The target is a putative gamma-glutamylcyclotransferase from Alphaproteobacteria, or possibly one domain of it.

Target sequence: MNLKMEEVETKTLFFYGTLRDERVREIVIGDHIKQFNLIDGYLIGYKLHRVKNANYPLILRDPSSKVKICGLIAMGLDEKIVRILDIFEGKNYSRAEVVAFQAFDDTEVMSEIYMPKGSLQYSEEWIYEDWYRHEREFFFQYDFGIEGVRSPD

Starting binder sequence: MDYYVQLFIALINHLKLQNREDLEDFSRAYLEELGKGDLTPEARAEVLRIIDRTRALFRAGIVPEHLTAQ

A model of the two together, with the target as the first chain:
Amino acid sequence: MNLKMEEVETKTLFFYGTLRDERVREIVIGDHIKQFNLIDGYLIGYKLHRVKNANYPLILRDPSSKVKICGLIAMGLDEKIVRILDIFEGKNYSRAEVVAFQAFDDTEVMSEIYMPKGSLQYSEEWIYEDWYRHEREFFFQYDFGIEGVRSPD
Amino acid sequence: MDYYVQLFIALINHLKLQNREDLEDFSRAYLEELGKGDLTPEARAEVLRIIDRTRALFRAGIVPEHLTAQ
């Protein structure tokens, strides 16, 4: 006998920035992280820039770009997790629908990303690997007040 | 430290709230949306104490950079 429990409505998000980092997710969503799946994925038609005077990015539409913006597809996020993430992203971002692609087989996945509202200023291109190597420790110190979070070599 | 207290501190530090109105909006969202049913009485009291301290700082014209549980 196949019992199908009534599912709570869930969402799929694509993490393109600091939420790609395991320690950031641990701080922001803690024990809830075991309640959903993370899959490597990418976006096409976007670009990332550093938020001016910050250690985290924003995303912009760039329809002509063929560059893969790598990140994580988070599937099965319940309402509480999404609410936590909405609060973490704050007033300067809102969710927008996008098509993400699974890295393994390029399968399309309908997702959402946190898009900047029109007031955020930005500067140079943001590259996750550069952030991970050079900005990550400062991000934890500045944004969370946590010292000594070093990236593994 | 309780996870929800730790989360509150992390979020308030990350958001870099600049004024009392933003503090009140964030605190309401946290307590009403996240804290209902998930905060022990002890953890809720601790979050409320941090809110009160932060509120007093804003009234004194001080924008805090990093808050702690203390």

All structures and outcomes here come from a predictive model rather than measurement, so real binding may differ.

Problem 1. The starting binder is the first baseline. Its loop residue H66 hydrogen-bonds to the backbone of target Q141 and Y142 and rests against Y142 and G145. What does the mutation H66→Y do?

Solution. The design ranks far better and becomes the baseline. Y66 hydrogen-bonds to target Q141 and E147 and lies against both, as well as Y142. The longer, hydroxyl-tipped side chain probably helps by reaching E147 while offering more ring surface to this patch.

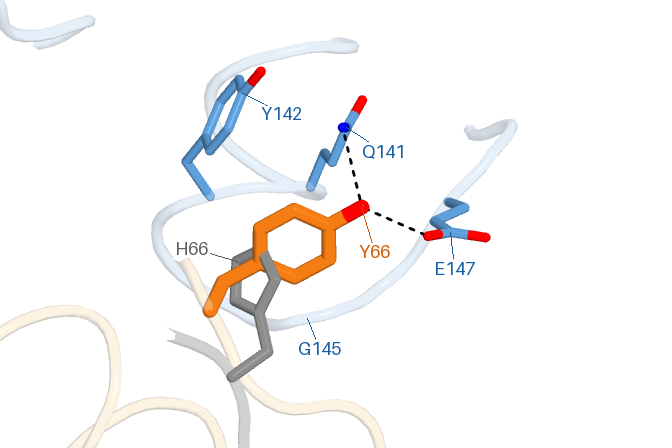
H66→Y beside target Q141, Y142, G145 and E147, with the old side chain gray, the new one orange and target residues blue. Each close-up shows one of several predicted models, with close polar atoms joined by dashes; some don't hold up in repeat predictions, and the text doesn't count them.

Problem 2. In the binder's first helix, Y4 hydrogen-bonds to target K80, and L15 grazes I87, F88 and G90. How do Y4→L and L15→F fare together?

Solution. The pair is strongly disfavored by the calculation, and the baseline stands. The model cannot place this binder reliably. Leucine lacks the hydroxyl to bond with K80, and phenylalanine may crowd the target, but either mutation could be responsible.

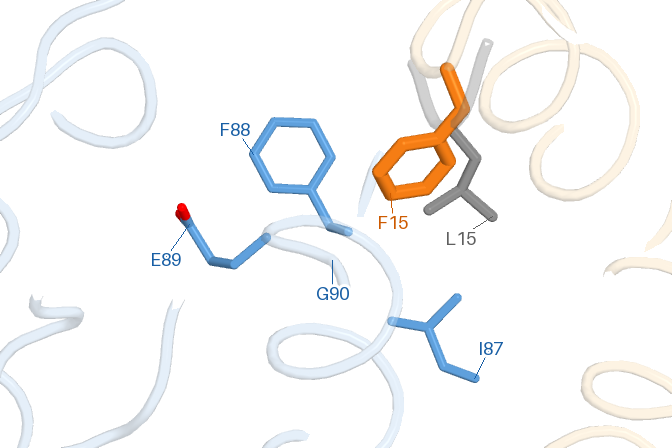
L15→F near target I87, F88, E89 and G90.

Problem 3. Binder L11 contacts target I87 and F88. L34, in the second helix, touches I84 and makes a backbone hydrogen bond to K80, while Y66 bonds to Q141 and E147. What follows from L11→F, L34→F and Y66→R?

Solution. The ranking hardly moves, so none is kept. F11 extends to target V28 and I84, F34 stays on I84, and R66 holds Q141 but gives up Y142 and E147. Added hydrophobic contact may offset the losses at position 66, or each change may simply matter little.

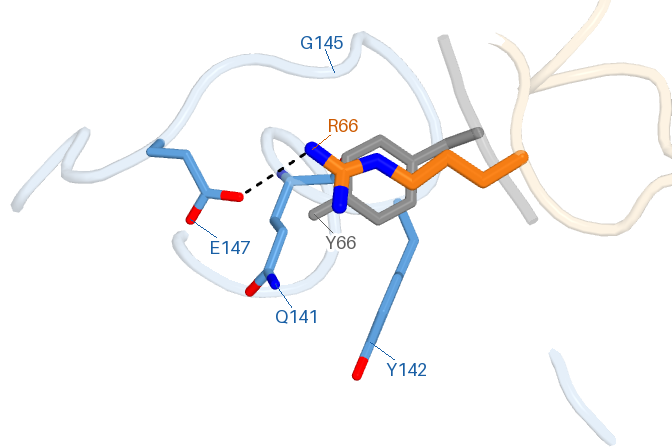
Y66→R beside target Q141, Y142, G145 and E147.

Problem 4. E33, in the binder's second helix, only brushes target R83. What is the effect of E33→V alone?

Solution. The predicted effect is neutral, and the baseline is unchanged. V33 sits against target R83, whose long aliphatic stem can accommodate a nonpolar neighbor. The glutamate's charge apparently contributes little here.

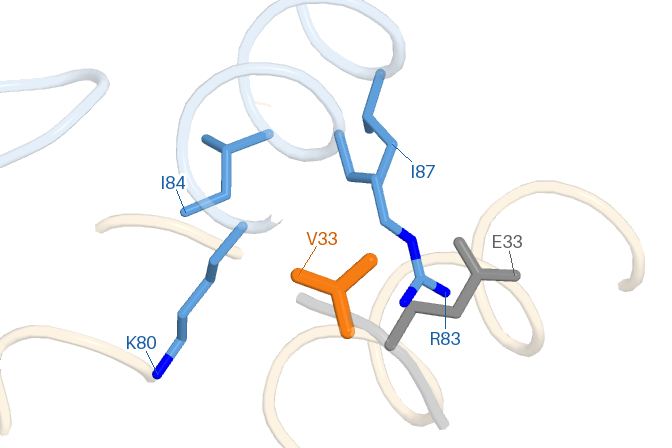
E33→V near target K80, R83, I84 and I87, with the old binder laid onto the new pose.

Problem 5. Binder E33 skims target R83, L34 meets K80 and I84, and Y66 lies along Q141, Y142 and E147. How does the combination of E33→V, L34→F and Y66→R compare?

Solution. It ranks about level with the baseline and is not adopted. V33 contacts target K80, R83 and I84, and F34 contacts K80 and I84. R66 retains only a bond to the Q141 backbone. Closer packing along the target helix may compensate for the thinner contact at position 66.

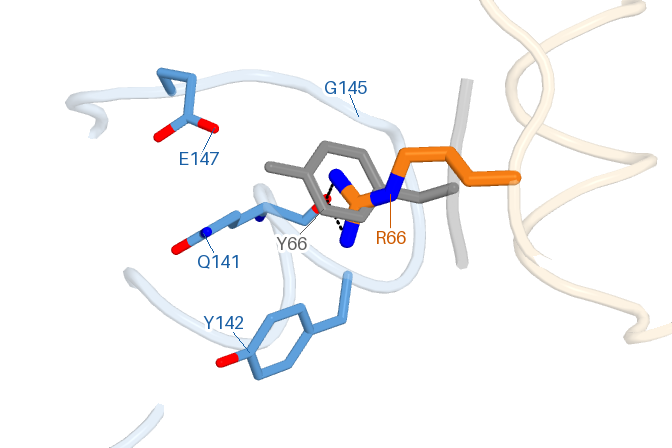
Y66→R with target Q141, Y142, G145 and E147.

Problem 6. H14, in the binder's first helix, nestles among target Y56, F88 and D143. It hydrogen-bonds to the F88 backbone and to D143, with which it also pairs backbone to backbone. What happens with H14→Y?

Solution. By the model, this variant is far less likely to bind, and it is discarded. No dependable binding pose emerges. Histidine's compact ring has a nitrogen on each side for hydrogen bonding, and the longer tyrosine probably cannot reproduce that geometry in the same space.

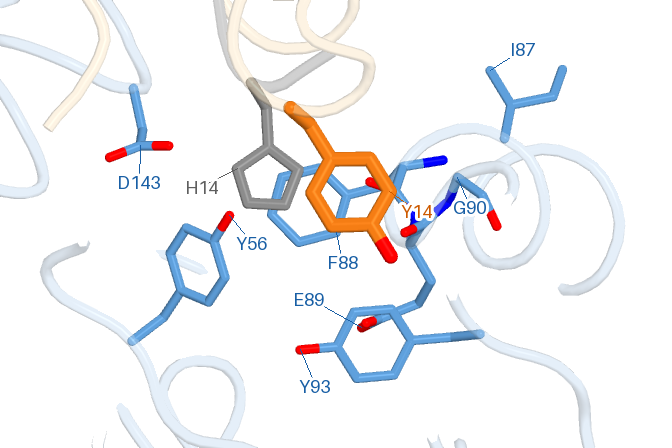
H14→Y among target Y56, F88 and D143, with the variant laid onto the earlier design's pose.

Problem 7. Binder A10, in the first helix, lies against target F144, and F26, in the second, lightly touches I87. What comes of A10→F with F26→M?

Solution. The design ranks much worse, leaving the baseline in place, and its position on the target is uncertain. A phenyl ring may not fit where alanine's methyl group meets F144. Replacing F26 could also disturb the binder's own packing, and this round cannot separate the two.

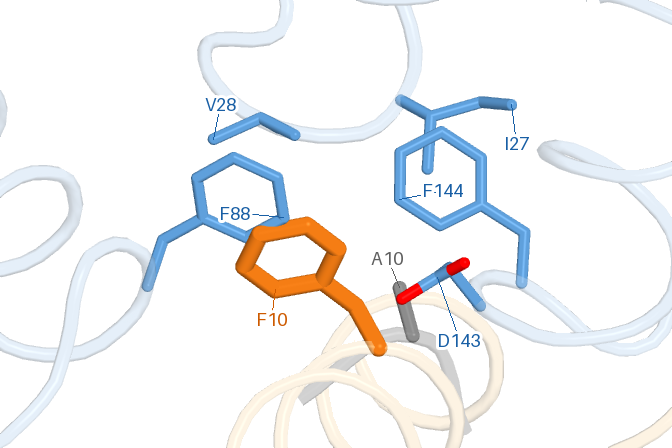
A10→F near target I27, F88 and F144, with the variant laid onto the earlier design's pose.

Problem 8. Binder L11 rests on target I87 and F88, with L15 at the fringe of the same patch. Loop residue K16 bonds to the Y142 backbone and forms a salt bridge with D143. What do L11→F, L15→A and K16→G do?

Solution. The predicted effect is strongly negative, so all are dropped. The model settles on no trustworthy complex. Since F11 was tolerated in round 3, suspicion falls on the other two, which strip away side chains and may loosen the end of the binder's first helix.

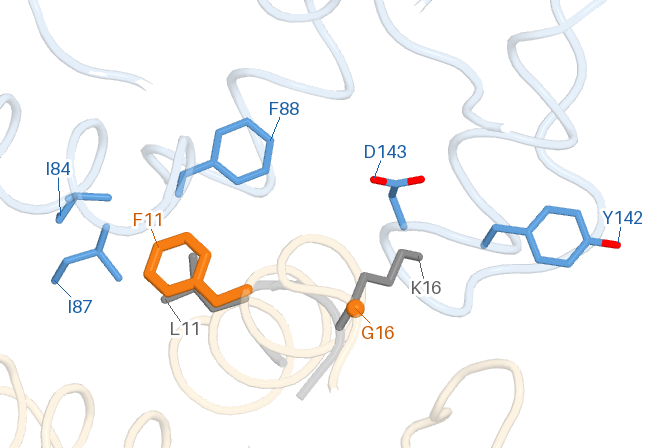
L11→F and K16→G near target I87, F88, Y142 and D143.

Problem 9. Binder L11 touches target I87 and F88, E33 grazes R83, and loop residue K36 has no consistent target partner. Where do L11→F, E33→V and K36→Q leave the design?

Solution. The set is predicted to boost binding, and all three mutations enter the baseline. F11 adds contact with target V28, V33 lies on R83 and I87, and Q36 remains unengaged. Binder D22 also gains a salt bridge with target K91. Broader hydrophobic coverage is a plausible reason, but no single mutation can be credited: V33 alone was neutral, and the D22 bridge also appeared in rounds 3 and 5 without a net gain.

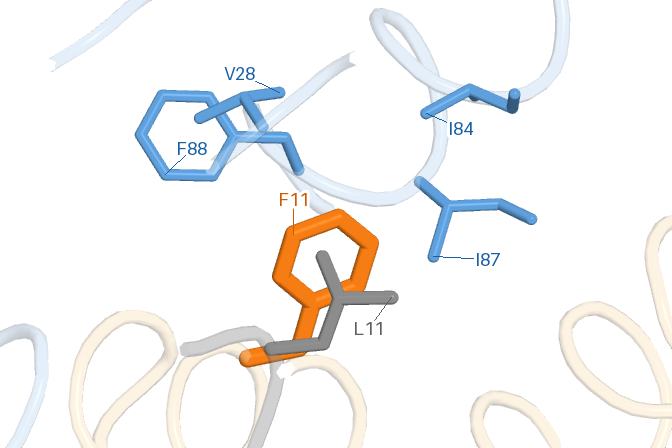
L11→F beside target V28, I84, I87 and F88.

Problem 10. In the binder's first helix, Y3 and L7 both lean on target I27, and Y3 hydrogen-bonds to the backbone of I27 and G30. What results from Y3→R and L7→K?

Solution. The calculation strongly disfavors the pair, and neither is kept. R3 forms a salt bridge with target D31 and K7 bonds to the V28 backbone, but the packing against I27 disappears, as does binder H14's bond to target F88. The new polar links probably cannot repay the cost of putting charges on a hydrophobic patch.

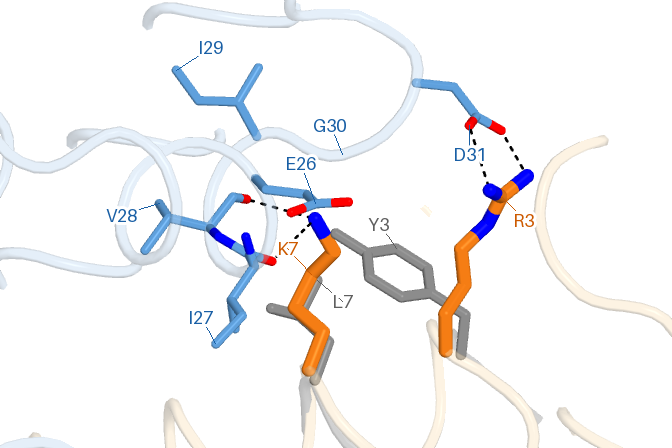
Y3→R and L7→K near target I27, V28, G30 and D31.

Problem 11. Binder A10 meets target F144, L15 skims the stretch from I87 to G90, and A29, in the second helix, sits on I87. How do A10→Q, L15→M and A29→N perform?

Solution. They rank far worse, so the baseline holds. Q10 still meets target F144 and M15 settles against F88 and G90, but N29 keeps only a faint touch on I87. Binder Y3 and H14 lose their bonds to the backbone of target I27 and F88, respectively. Larger, polar residues at positions 10 and 29 may suit their nonpolar partners poorly, though M15 cannot be cleared.

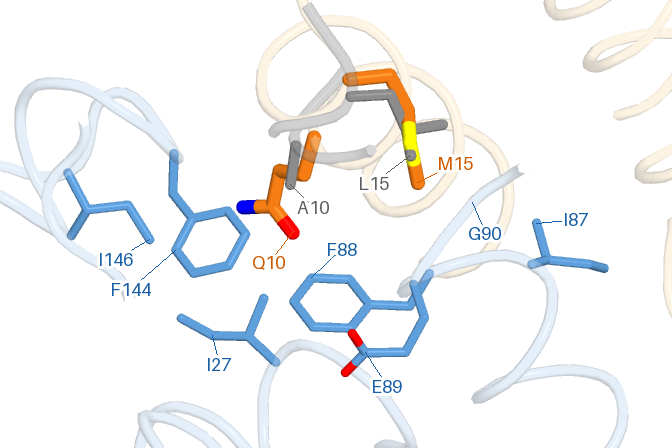
L15→M and A10→Q near target F88, G90 and F144.

Problem 12. With binder L15 still at the edge of target I87 through G90, and A29 against I87, what is the effect of L15→Y and A29→M?

Solution. The pair is predicted to diminish binding sharply and is set aside. Y15 reaches target G90 and K91, while M29 has less contact with I87 than alanine did. Binder K16 loses its salt bridge to target D143. Extra bulk may prevent a close fit, although these modest contact changes do not fully explain the drop.

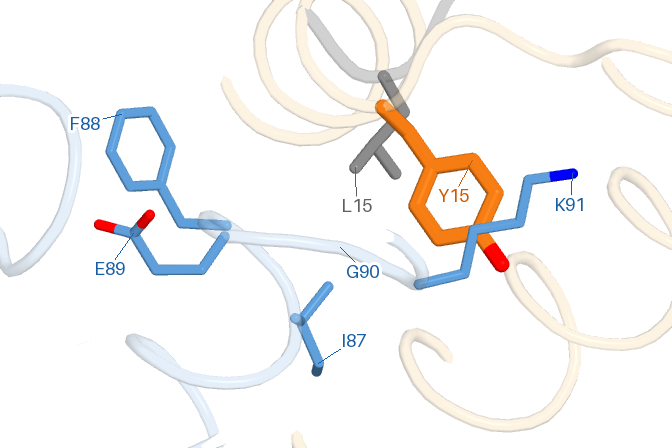
L15→Y beside target F88, G90 and K91.

Problem 13. Binder K16 forms a salt bridge with target D143, and L34 lies against I84. What happens with K16→P and L34→K?

Solution. The model finds binding much less likely, and the baseline is retained. The resulting pose is too uncertain to interpret. Proline removes a charge and constrains the binder's loop, while lysine brings a positive charge toward target I84 and nearby K80. Either could be costly.

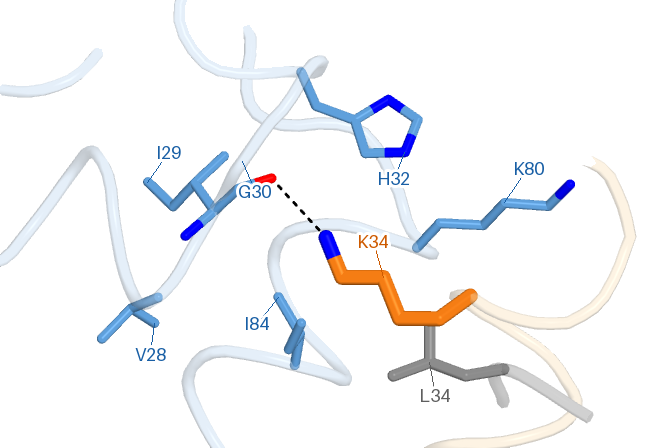
L34→K near target H32, K80 and I84.

Problem 14. Binder F11 spans target V28, I87 and F88, while its helical neighbor I12 makes no lasting target contact. What do F11→L and I12→L bring?

Solution. The design ranks better and takes over as the baseline. L11 contacts just target F88, and L12 stays out of the interface. Binder N13 now hydrogen-bonds to the backbone of target Y142 and D143, and K16 trades its salt bridge for a bond to the Y142 backbone. The first helix may be seated better, through the smaller residue at position 11 or leucine's greater helix preference at position 12. Either way, the earlier gain evidently can be built on without F11.

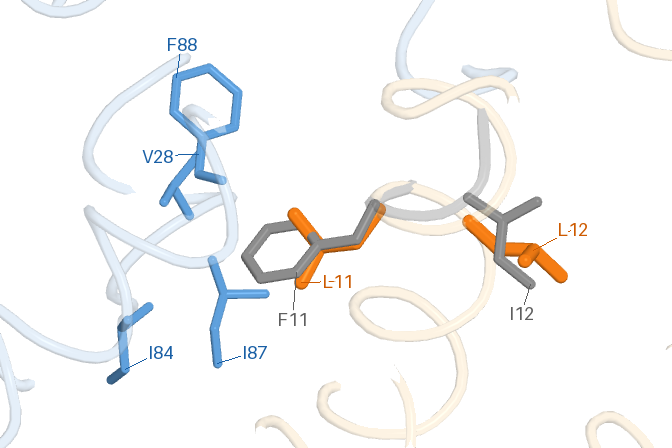
F11→L and I12→L near target V28, I84, I87 and F88.

Problem 15. Binder A10 touches target F144, V33 rests on R83 and I84, and loop residue A69 brushes N53, N55 and Y142. How do A10→K, V33→Q and A69→L fare?

Solution. Their predicted effect is heavily negative, and they are not carried forward. The model gives no reliable arrangement of the two proteins. K10 is a natural suspect, since both earlier enlargements of A10 also ranked far worse, but each came with other mutations.

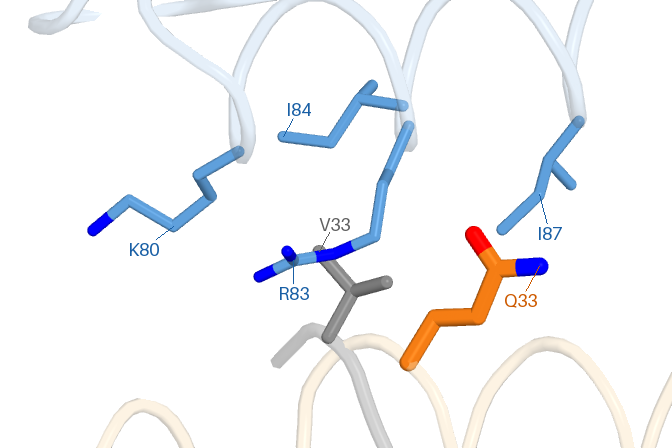
V33→Q beside target K80, R83, I84 and I87.

Problem 16. D22, in the binder's second helix, sits against target K91 and forms a salt bridge with it. What does D22→Y do?

Solution. This mutation is strongly disfavored by the calculation, so D22 stays. Y22 hardly reaches target K91 and the binder shifts, losing Y3's packing against target I27 and N13's bonds to Y142 and D143. The charge pair probably helps hold the whole binder in position.

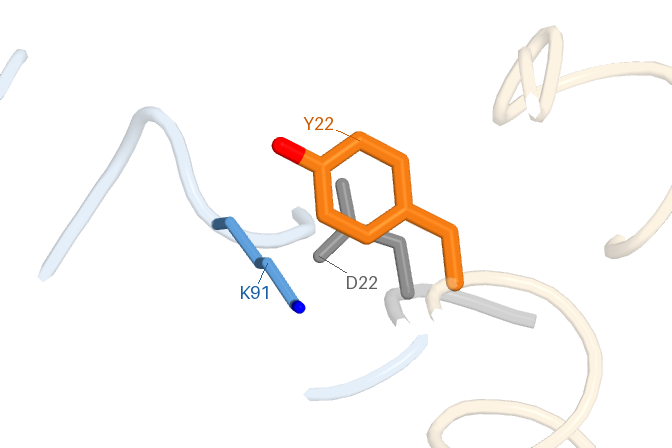
D22→Y beside target K91.

Problem 17. Binder D22 remains paired with target K91. What about D22→L, which is closer to aspartate in size?

Solution. It ranks far worse, and the baseline keeps D22. The model cannot dock the variant with any certainty. With both an aromatic and an aliphatic replacement faring poorly, the missing negative charge is a likelier explanation than bulk alone.

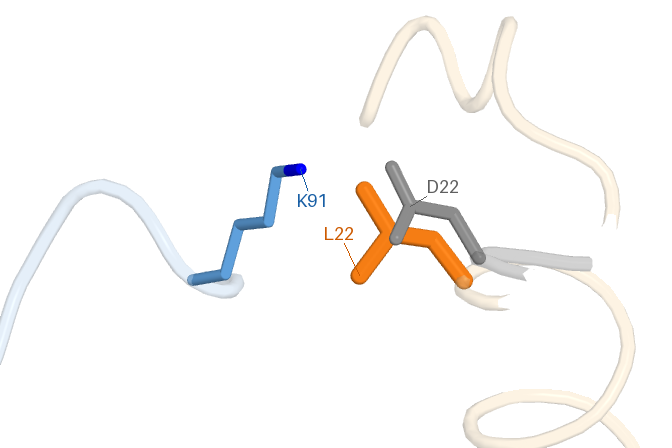
D22→L beside target K91, with the variant laid onto the earlier design's pose.

The best design overall comes from round 14 and ranks far better than the start, with a confidently modelled interface. It carries I12→L, E33→V, K36→Q and H66→Y, with position 11 back at leucine.

Final binder sequence: MDYYVQLFIALLNHLKLQNREDLEDFSRAYLEVLGQGDLTPEARAEVLRIIDRTRALFRAGIVPEYLTAQ

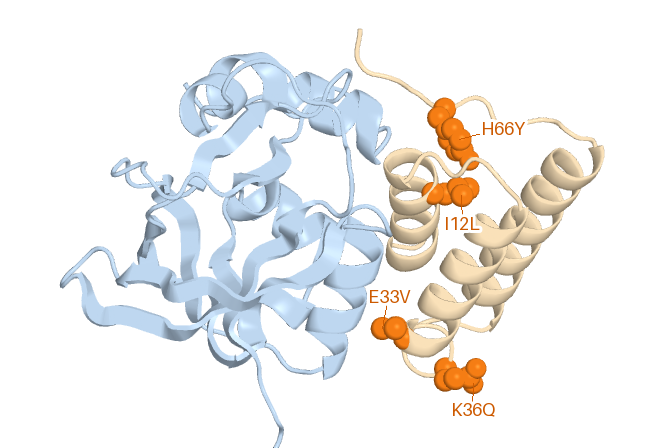
The final complex, with the target pale blue, the binder pale orange and side chains that differ from the start as orange spheres.

Against this target, the predictions favor nonpolar contact with I27, V28, I84, I87, F88 and F144, held in place by specific polar bonds. Binder Y3 and L7 cover target I27 and V28, and L11 meets F88. F26, A29, V33 and L34 line the target helix bearing R83, I84 and I87. Alanine appears to suit binder positions 10 and 29, and leucine position 15, though replacements there were only tried in combination.

The clearest polar preferences are histidine at binder position 14, bonding to target F88 and D143, and aspartate at position 22, facing target K91. Binder N13 and K16 bond to the target backbone around Y142, while E32 and D38 pair with target R83 and K80. Tyrosine is favored over histidine at binder position 66, although it is not among the final model's main contacts and arginine was tolerated there alongside other mutations.

The predictions argue against enlarging binder H14 to tyrosine or swapping D22 for a hydrophobic residue. Less directly, they discourage positive charges on the hydrophobic patches, added bulk at binder positions 10, 15 and 29, and glycine or proline at position 16.